A tyrosine sat on a strand of the target, a nuclear transport factor 2 family protein from Woeseia sp., between a hydrophobic patch and a run of glutamates. A 92-residue minibinder was modelled against this site. Every structure and binding effect here was computed, not measured.

Target: MSSGNDDKSAITETITMYLDGIRKHDTKLVSAAFHPQAILSSHYEEEFSIVPAARSIVDYMNTTPPATESSPDFSGEILSIEQKGTIATAVIAENALEGLNFTTYFHLHKVDGNWLISSKATYGEPV

Starting binder: SKEARRRAFKLFVKLAKILHKARDLGEPEEQLVKDSKELLKEIIAFAKEVSGSPKDKPSAKTLEAIAKVLNDEAGGIDGDVTDQYEEVKRIL

That tyrosine, Y44, met F9 and K10 of the binder's first helix, which supplied most contacts; the third helix added a few. Below, mutations are always in the binder, and the residues it touches are the target's.

## Candidate 1

K2Q and V13E altered first-helix residues that touched G99 and V127, and E47, respectively. The pair underperformed the starting design in silico. Binder Q2 kept only V127, while E13 hydrogen-bonded to S42 but probably brought unwelcome charge near target E47.

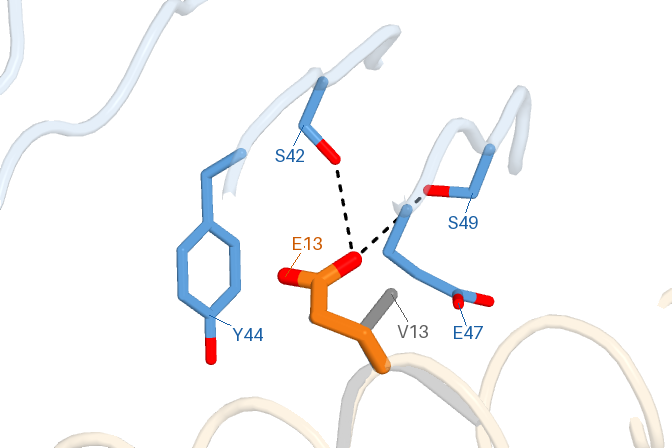
V13E (old side chain gray, new orange) with target S42, Y44, E47 and S49 in blue. In every panel, a dashed line is a polar contact in that particular model; the discussion ignores those that don't recur across predictions.

## Candidate 2

F12Y added a hydroxyl to a ring lying against D59 and Y60; K61R swapped the third-helix lysine contacting P65 and E69. This candidate underperformed in silico. Those contacts survived, and binder Y12 added hydrogen bonds to the target backbone, so the interface offered no clear explanation.

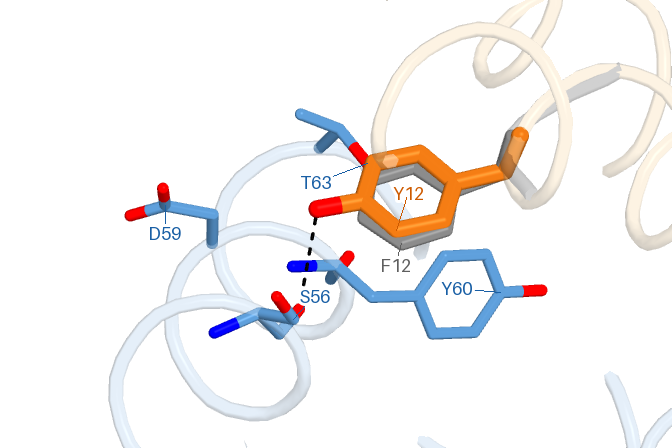
F12Y beside target S56, D59, Y60 and T63.

## Candidate 3

V13I enlarged the valine against E47, and A65G removed a third-helix methyl resting on T63. Together they outperformed the incumbent in silico and were kept. Binder I13 reached S42, E47 and F48, while G65 only grazed T63. Fuller packing against the strands plausibly helped, though neither mutation was tested alone.

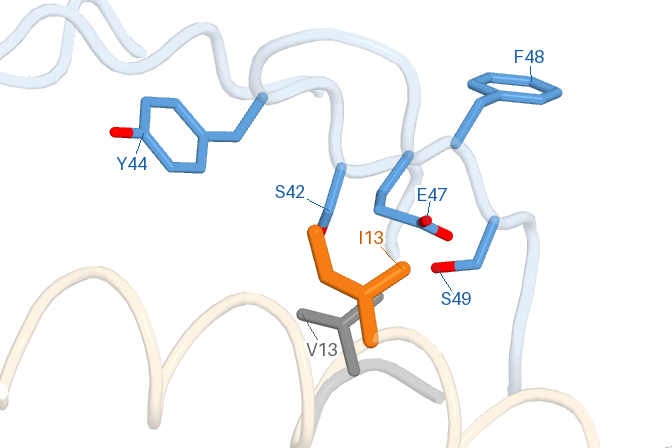
V13I among target S42, E47 and F48.

## Candidate 4

R5Q replaced an arginine that hydrogen-bonded to Y60 and T64 and paired with E98; A4I and F46L changed residues without stable target contacts. The trio outperformed in silico, becoming the incumbent. Binder Q5 hydrogen-bonded to the S70 backbone and lay against E98, and binder F9 regained contact with Y60. A compact neutral donor may have suited this spot, but credit could not be apportioned.

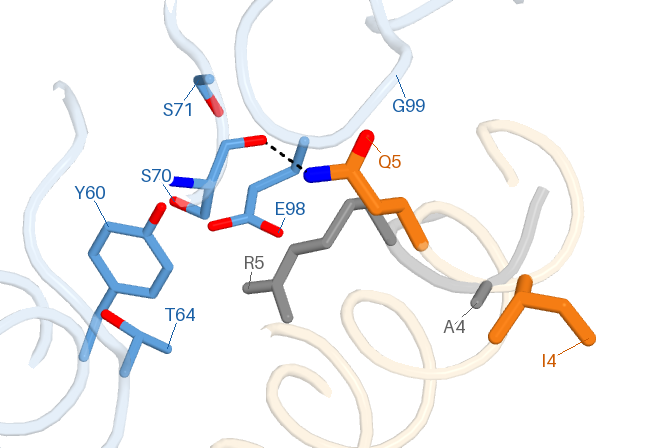
R5Q and A4I with target Y60, S70 and E98.

## Candidate 5

I43L in the second helix, with E73M and G76S in the third, changed positions lacking lasting target contact. In silico, the result outperformed the incumbent, and all three were carried forward. They stayed off the interface, although binder F12 gained T63 and binder R23 settled against R55. The helices may have shifted subtly.

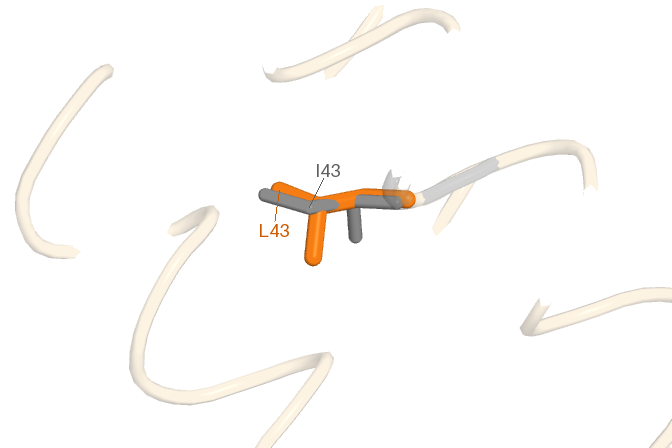
I43L, with no target residue near enough to draw.

## Candidate 6

Q5S, F9T and H20M altered the glutamine bonded to S70, the phenylalanine nestled among Y60, E98, L100 and F102, and the histidine on V51 and P52. The candidate underperformed badly in silico and could not be placed reliably on the target. Losing the phenyl ring was a plausible, unisolated cause.

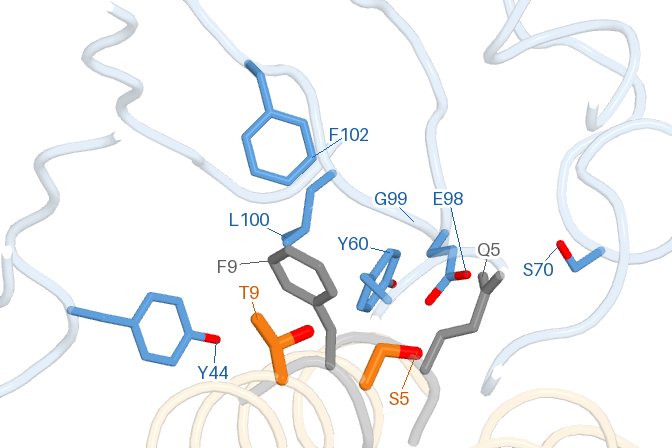
F9T and Q5S with target Y60, S70, L100 and F102.

## Candidate 7

F9V shrank that same phenylalanine, I13R replaced the isoleucine on Y44 and E47, and T62S trimmed a threonine touching T64. The combination fell far below the incumbent in silico. Binder R13 hydrogen-bonded to S42, but S62 made only glancing contacts and V9 retained just E98, probably leaving the hydrophobic patch unfilled.

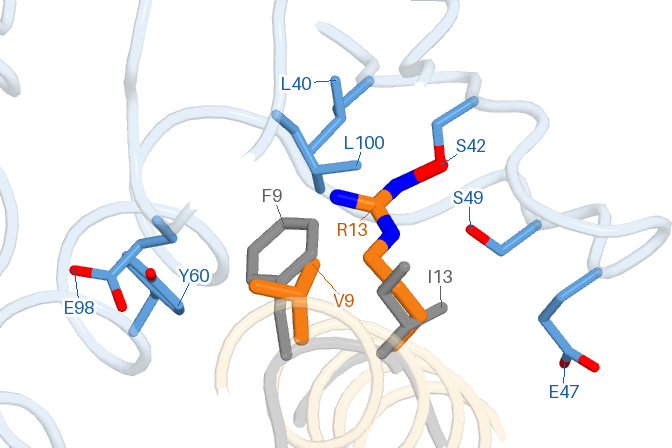
F9V and I13R near target S42, E47, E98 and L100.

## Candidate 8

K2L changed a lysine skimming G99 and V127; K10R, one lying on Y44 and E47 and paired with E45; and P58R, a proline against S70. In silico, they underperformed. Binder R10 moved its salt bridge to E47, and R58 bonded to the E69 backbone. Losing proline's rigidity or the E45 pairing may have outweighed these gains.

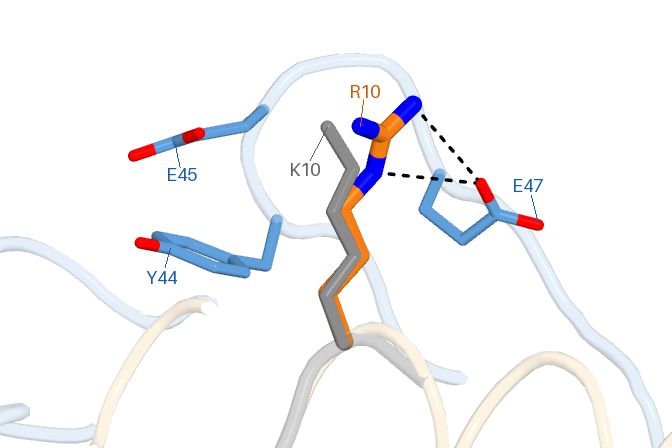
K10R beside target Y44, E45 and E47.

## Candidate 9

R6Y replaced an arginine that hydrogen-bonded to the G99 backbone and lay along L100 and P126; K61R again exchanged the partner of E69. This pair underperformed by a wide margin in silico. Binder R61 preserved its contacts, whereas Y6 touched Y44 and L100 and abandoned G99 and P126. A rigid ring apparently could not follow arginine's path to the loop.

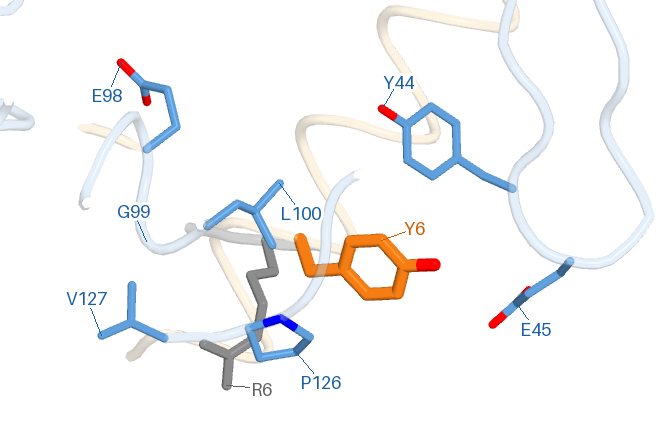
R6Y with target Y44, G99, L100 and P126.

## Candidate 10

R6E reversed the charge beside G99, while I66L and V69A changed third-helix residues brushing T63. The candidate greatly underperformed in silico. Binder L66 packed against T63, and E6 bonded to Y44 instead of G99, while binder F9 lost Y60 and E98. A carboxylate probably suited this acidic neighbourhood poorly and could not donate the backbone hydrogen bond.

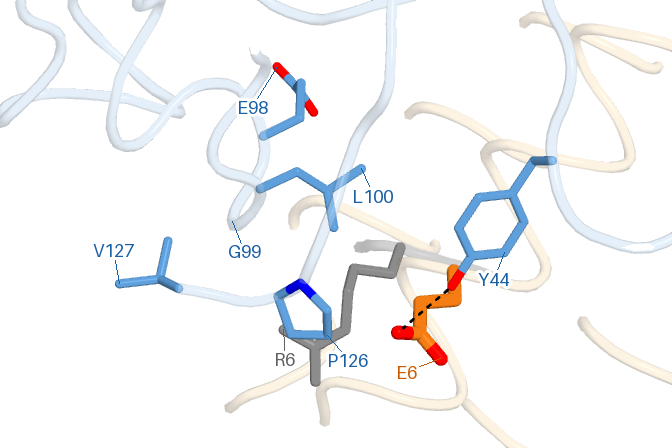
R6E among target Y44, E98, G99 and P126.

## Candidate 11

K2I and V69N changed residues at the fringes of G99 and T63, respectively, and K10M neutralized the partner of E45. The result roughly matched the incumbent in silico and was not adopted. Binder M10 still lay on Y44 and E47, I2 touched G99, and N69 hydrogen-bonded to T63. Either the salt bridge was dispensable or the gains offset it.

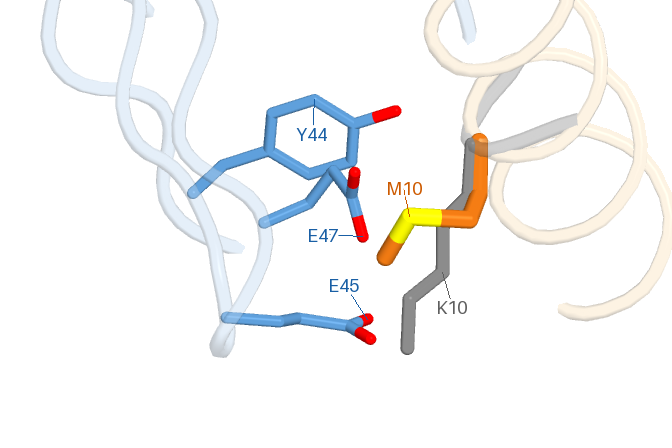
K10M next to target Y44, E45 and E47.

## Candidate 12

Q5R, I13V and M73E restored starting residues where the incumbent touched S70 and E98, Y44 and E47, and nothing steadily, respectively. The reversion underperformed in silico. Binder R5 recovered its E98 salt bridge, but V13 scarcely reached the strands and R6 lost its G99 hydrogen bond, losses the restored ion pair seemingly could not repay.

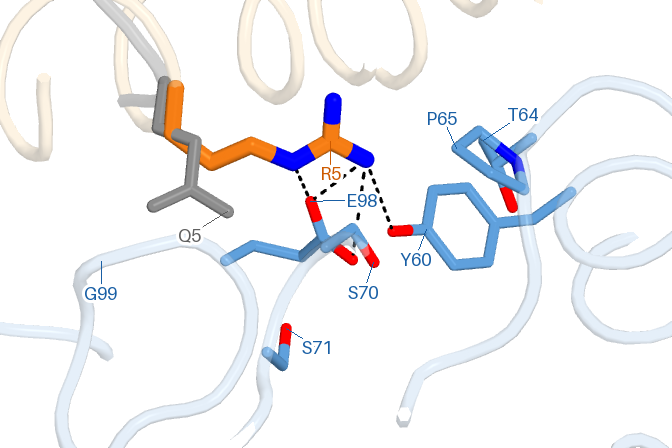
Q5R with target Y60, S70 and E98.

## Candidate 13

K10R revisited the lysine paired with E45, H20Y enlarged the ring on V51 and P52, and L92I changed the terminal residue, off the interface. In silico, this set underperformed the incumbent. Binder Y20 found no new partners, and R10 kept its packing without a salt bridge, a small difference that left the cause uncertain.

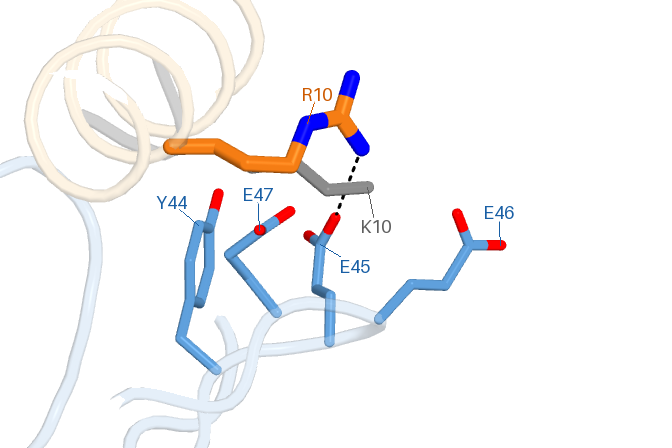
K10R alongside target Y44, E45, E46 and E47.

## Candidate 14

K2L, Q5R and H20W replaced the lysine skimming G99, the glutamine bonded to S70 and the histidine on V51 and P52. They underperformed in silico. Binder W20 merely kept histidine's partners, while R5 traded the S70 backbone bond for an E98 salt bridge, again suggesting that glutamine fitted better.

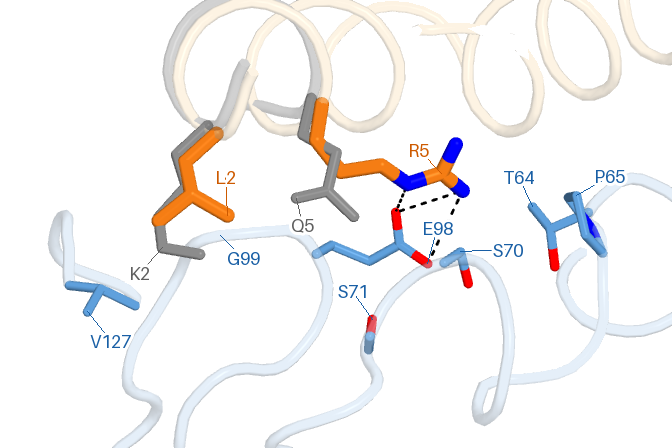
Q5R and K2L near target S70, E98, G99 and V127.

## Candidate 15

R6T, I13V and L19A shortened the arginine on G99, L100 and P126, the isoleucine on Y44 and E47, and a leucine grazing D59. The candidate underperformed severely in silico. Binder V13 kept both partners; T6 bonded to the E98 backbone and touched L100 but lost G99 and P126, probably for lack of reach.

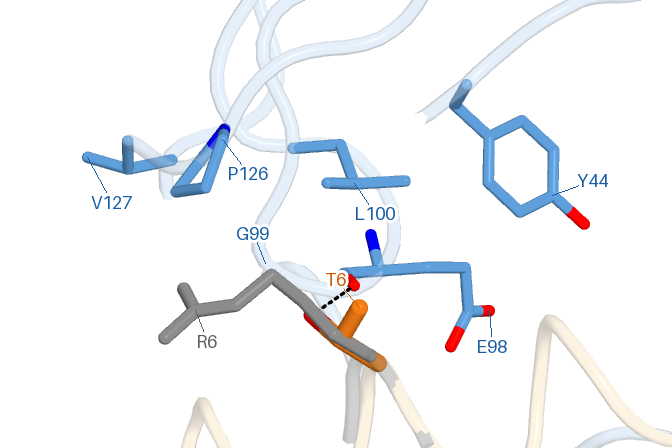
R6T with target E98, G99, L100 and P126.

## Candidate 16

F9Y added a hydroxyl to the ring among Y60, E98, L100 and F102, and T62I replaced the threonine on T64. In silico, the pair underperformed heavily. Binder I62 added P65, while Y9 gained Y44 but lost Y60 and E98. The hydrophobic patch may have had no place for a polar tip.

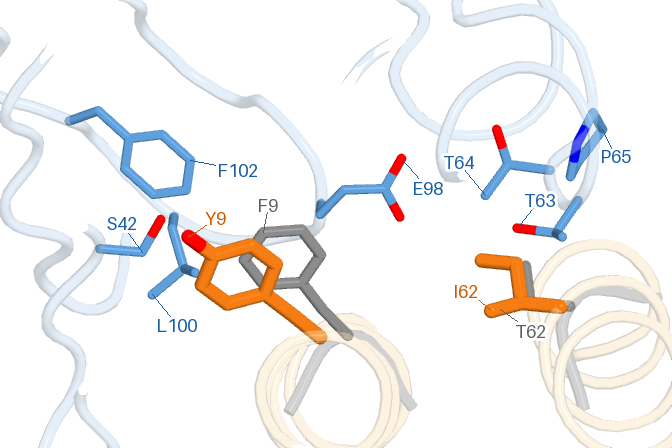
F9Y and T62I with target T64, P65, L100 and F102.

## Candidate 17

F9L replaced the ring in that patch, I13V shortened the residue on Y44 and E47, and I66R changed one brushing T63. The incumbent far outperformed this candidate in silico. Binder R66 hydrogen-bonded to T63 and T64, but L9 touched only Y44 and L100, and binder Q5 and R6 lost their bonds to the target backbone. Hydrophobicity without phenylalanine's shape appeared insufficient.

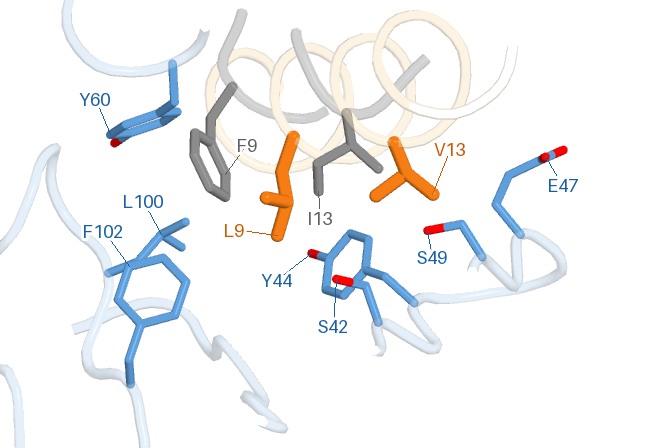
F9L and I13V among target Y44, E47, L100 and F102.

## What the predictions favored

Candidate 5 was the best design and far outperformed the start in silico, carrying A4I, R5Q, V13I, I43L, F46L, A65G, E73M and G76S.

Final binder: SKEIQRRAFKLFIKLAKILHKARDLGEPEEQLVKDSKELLKELIALAKEVSGSPKDKPSAKTLEGIAKVLNDMAGSIDGDVTDQYEEVKRIL

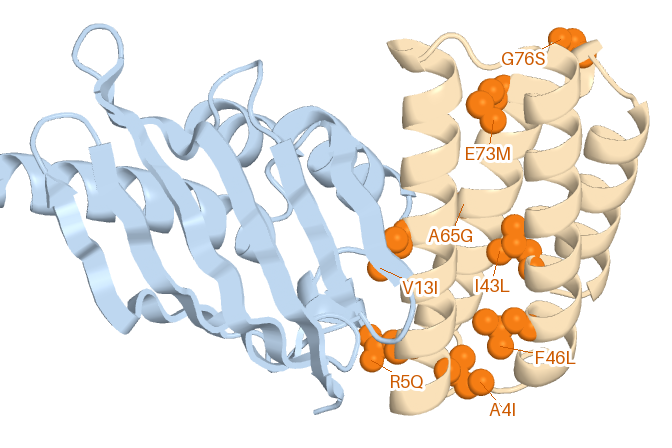
The final complex, target pale blue and binder pale orange, with mutated side chains as orange spheres.

In its confidently predicted interface, binder F9 filled the patch formed by target Y60, L100 and F102, and binder R6 reached the G99 backbone. Every candidate replacing either did far worse, although always alongside other mutations. The predictions also appeared to favor glutamine, a neutral hydrogen-bond donor, at binder position 5 and isoleucine's hydrophobic bulk at 13. At 10, a long, flexible lysine or methionine could cover Y44.

Binder F12 and H20 supplied further ring packing, while K17, R23, D24 and K61 formed salt bridges with target E47, D59, R55 and E69, respectively; the first three were never varied.

The predictions disfavored smaller or hydroxylated residues at binder position 9, short, acidic or aromatic ones at 6, charge at 13 and, more tentatively, arginine at 10 or 61 and larger rings at 12 or 20. Extra third-helix contacts never rescued a design that had lost F9 or R6.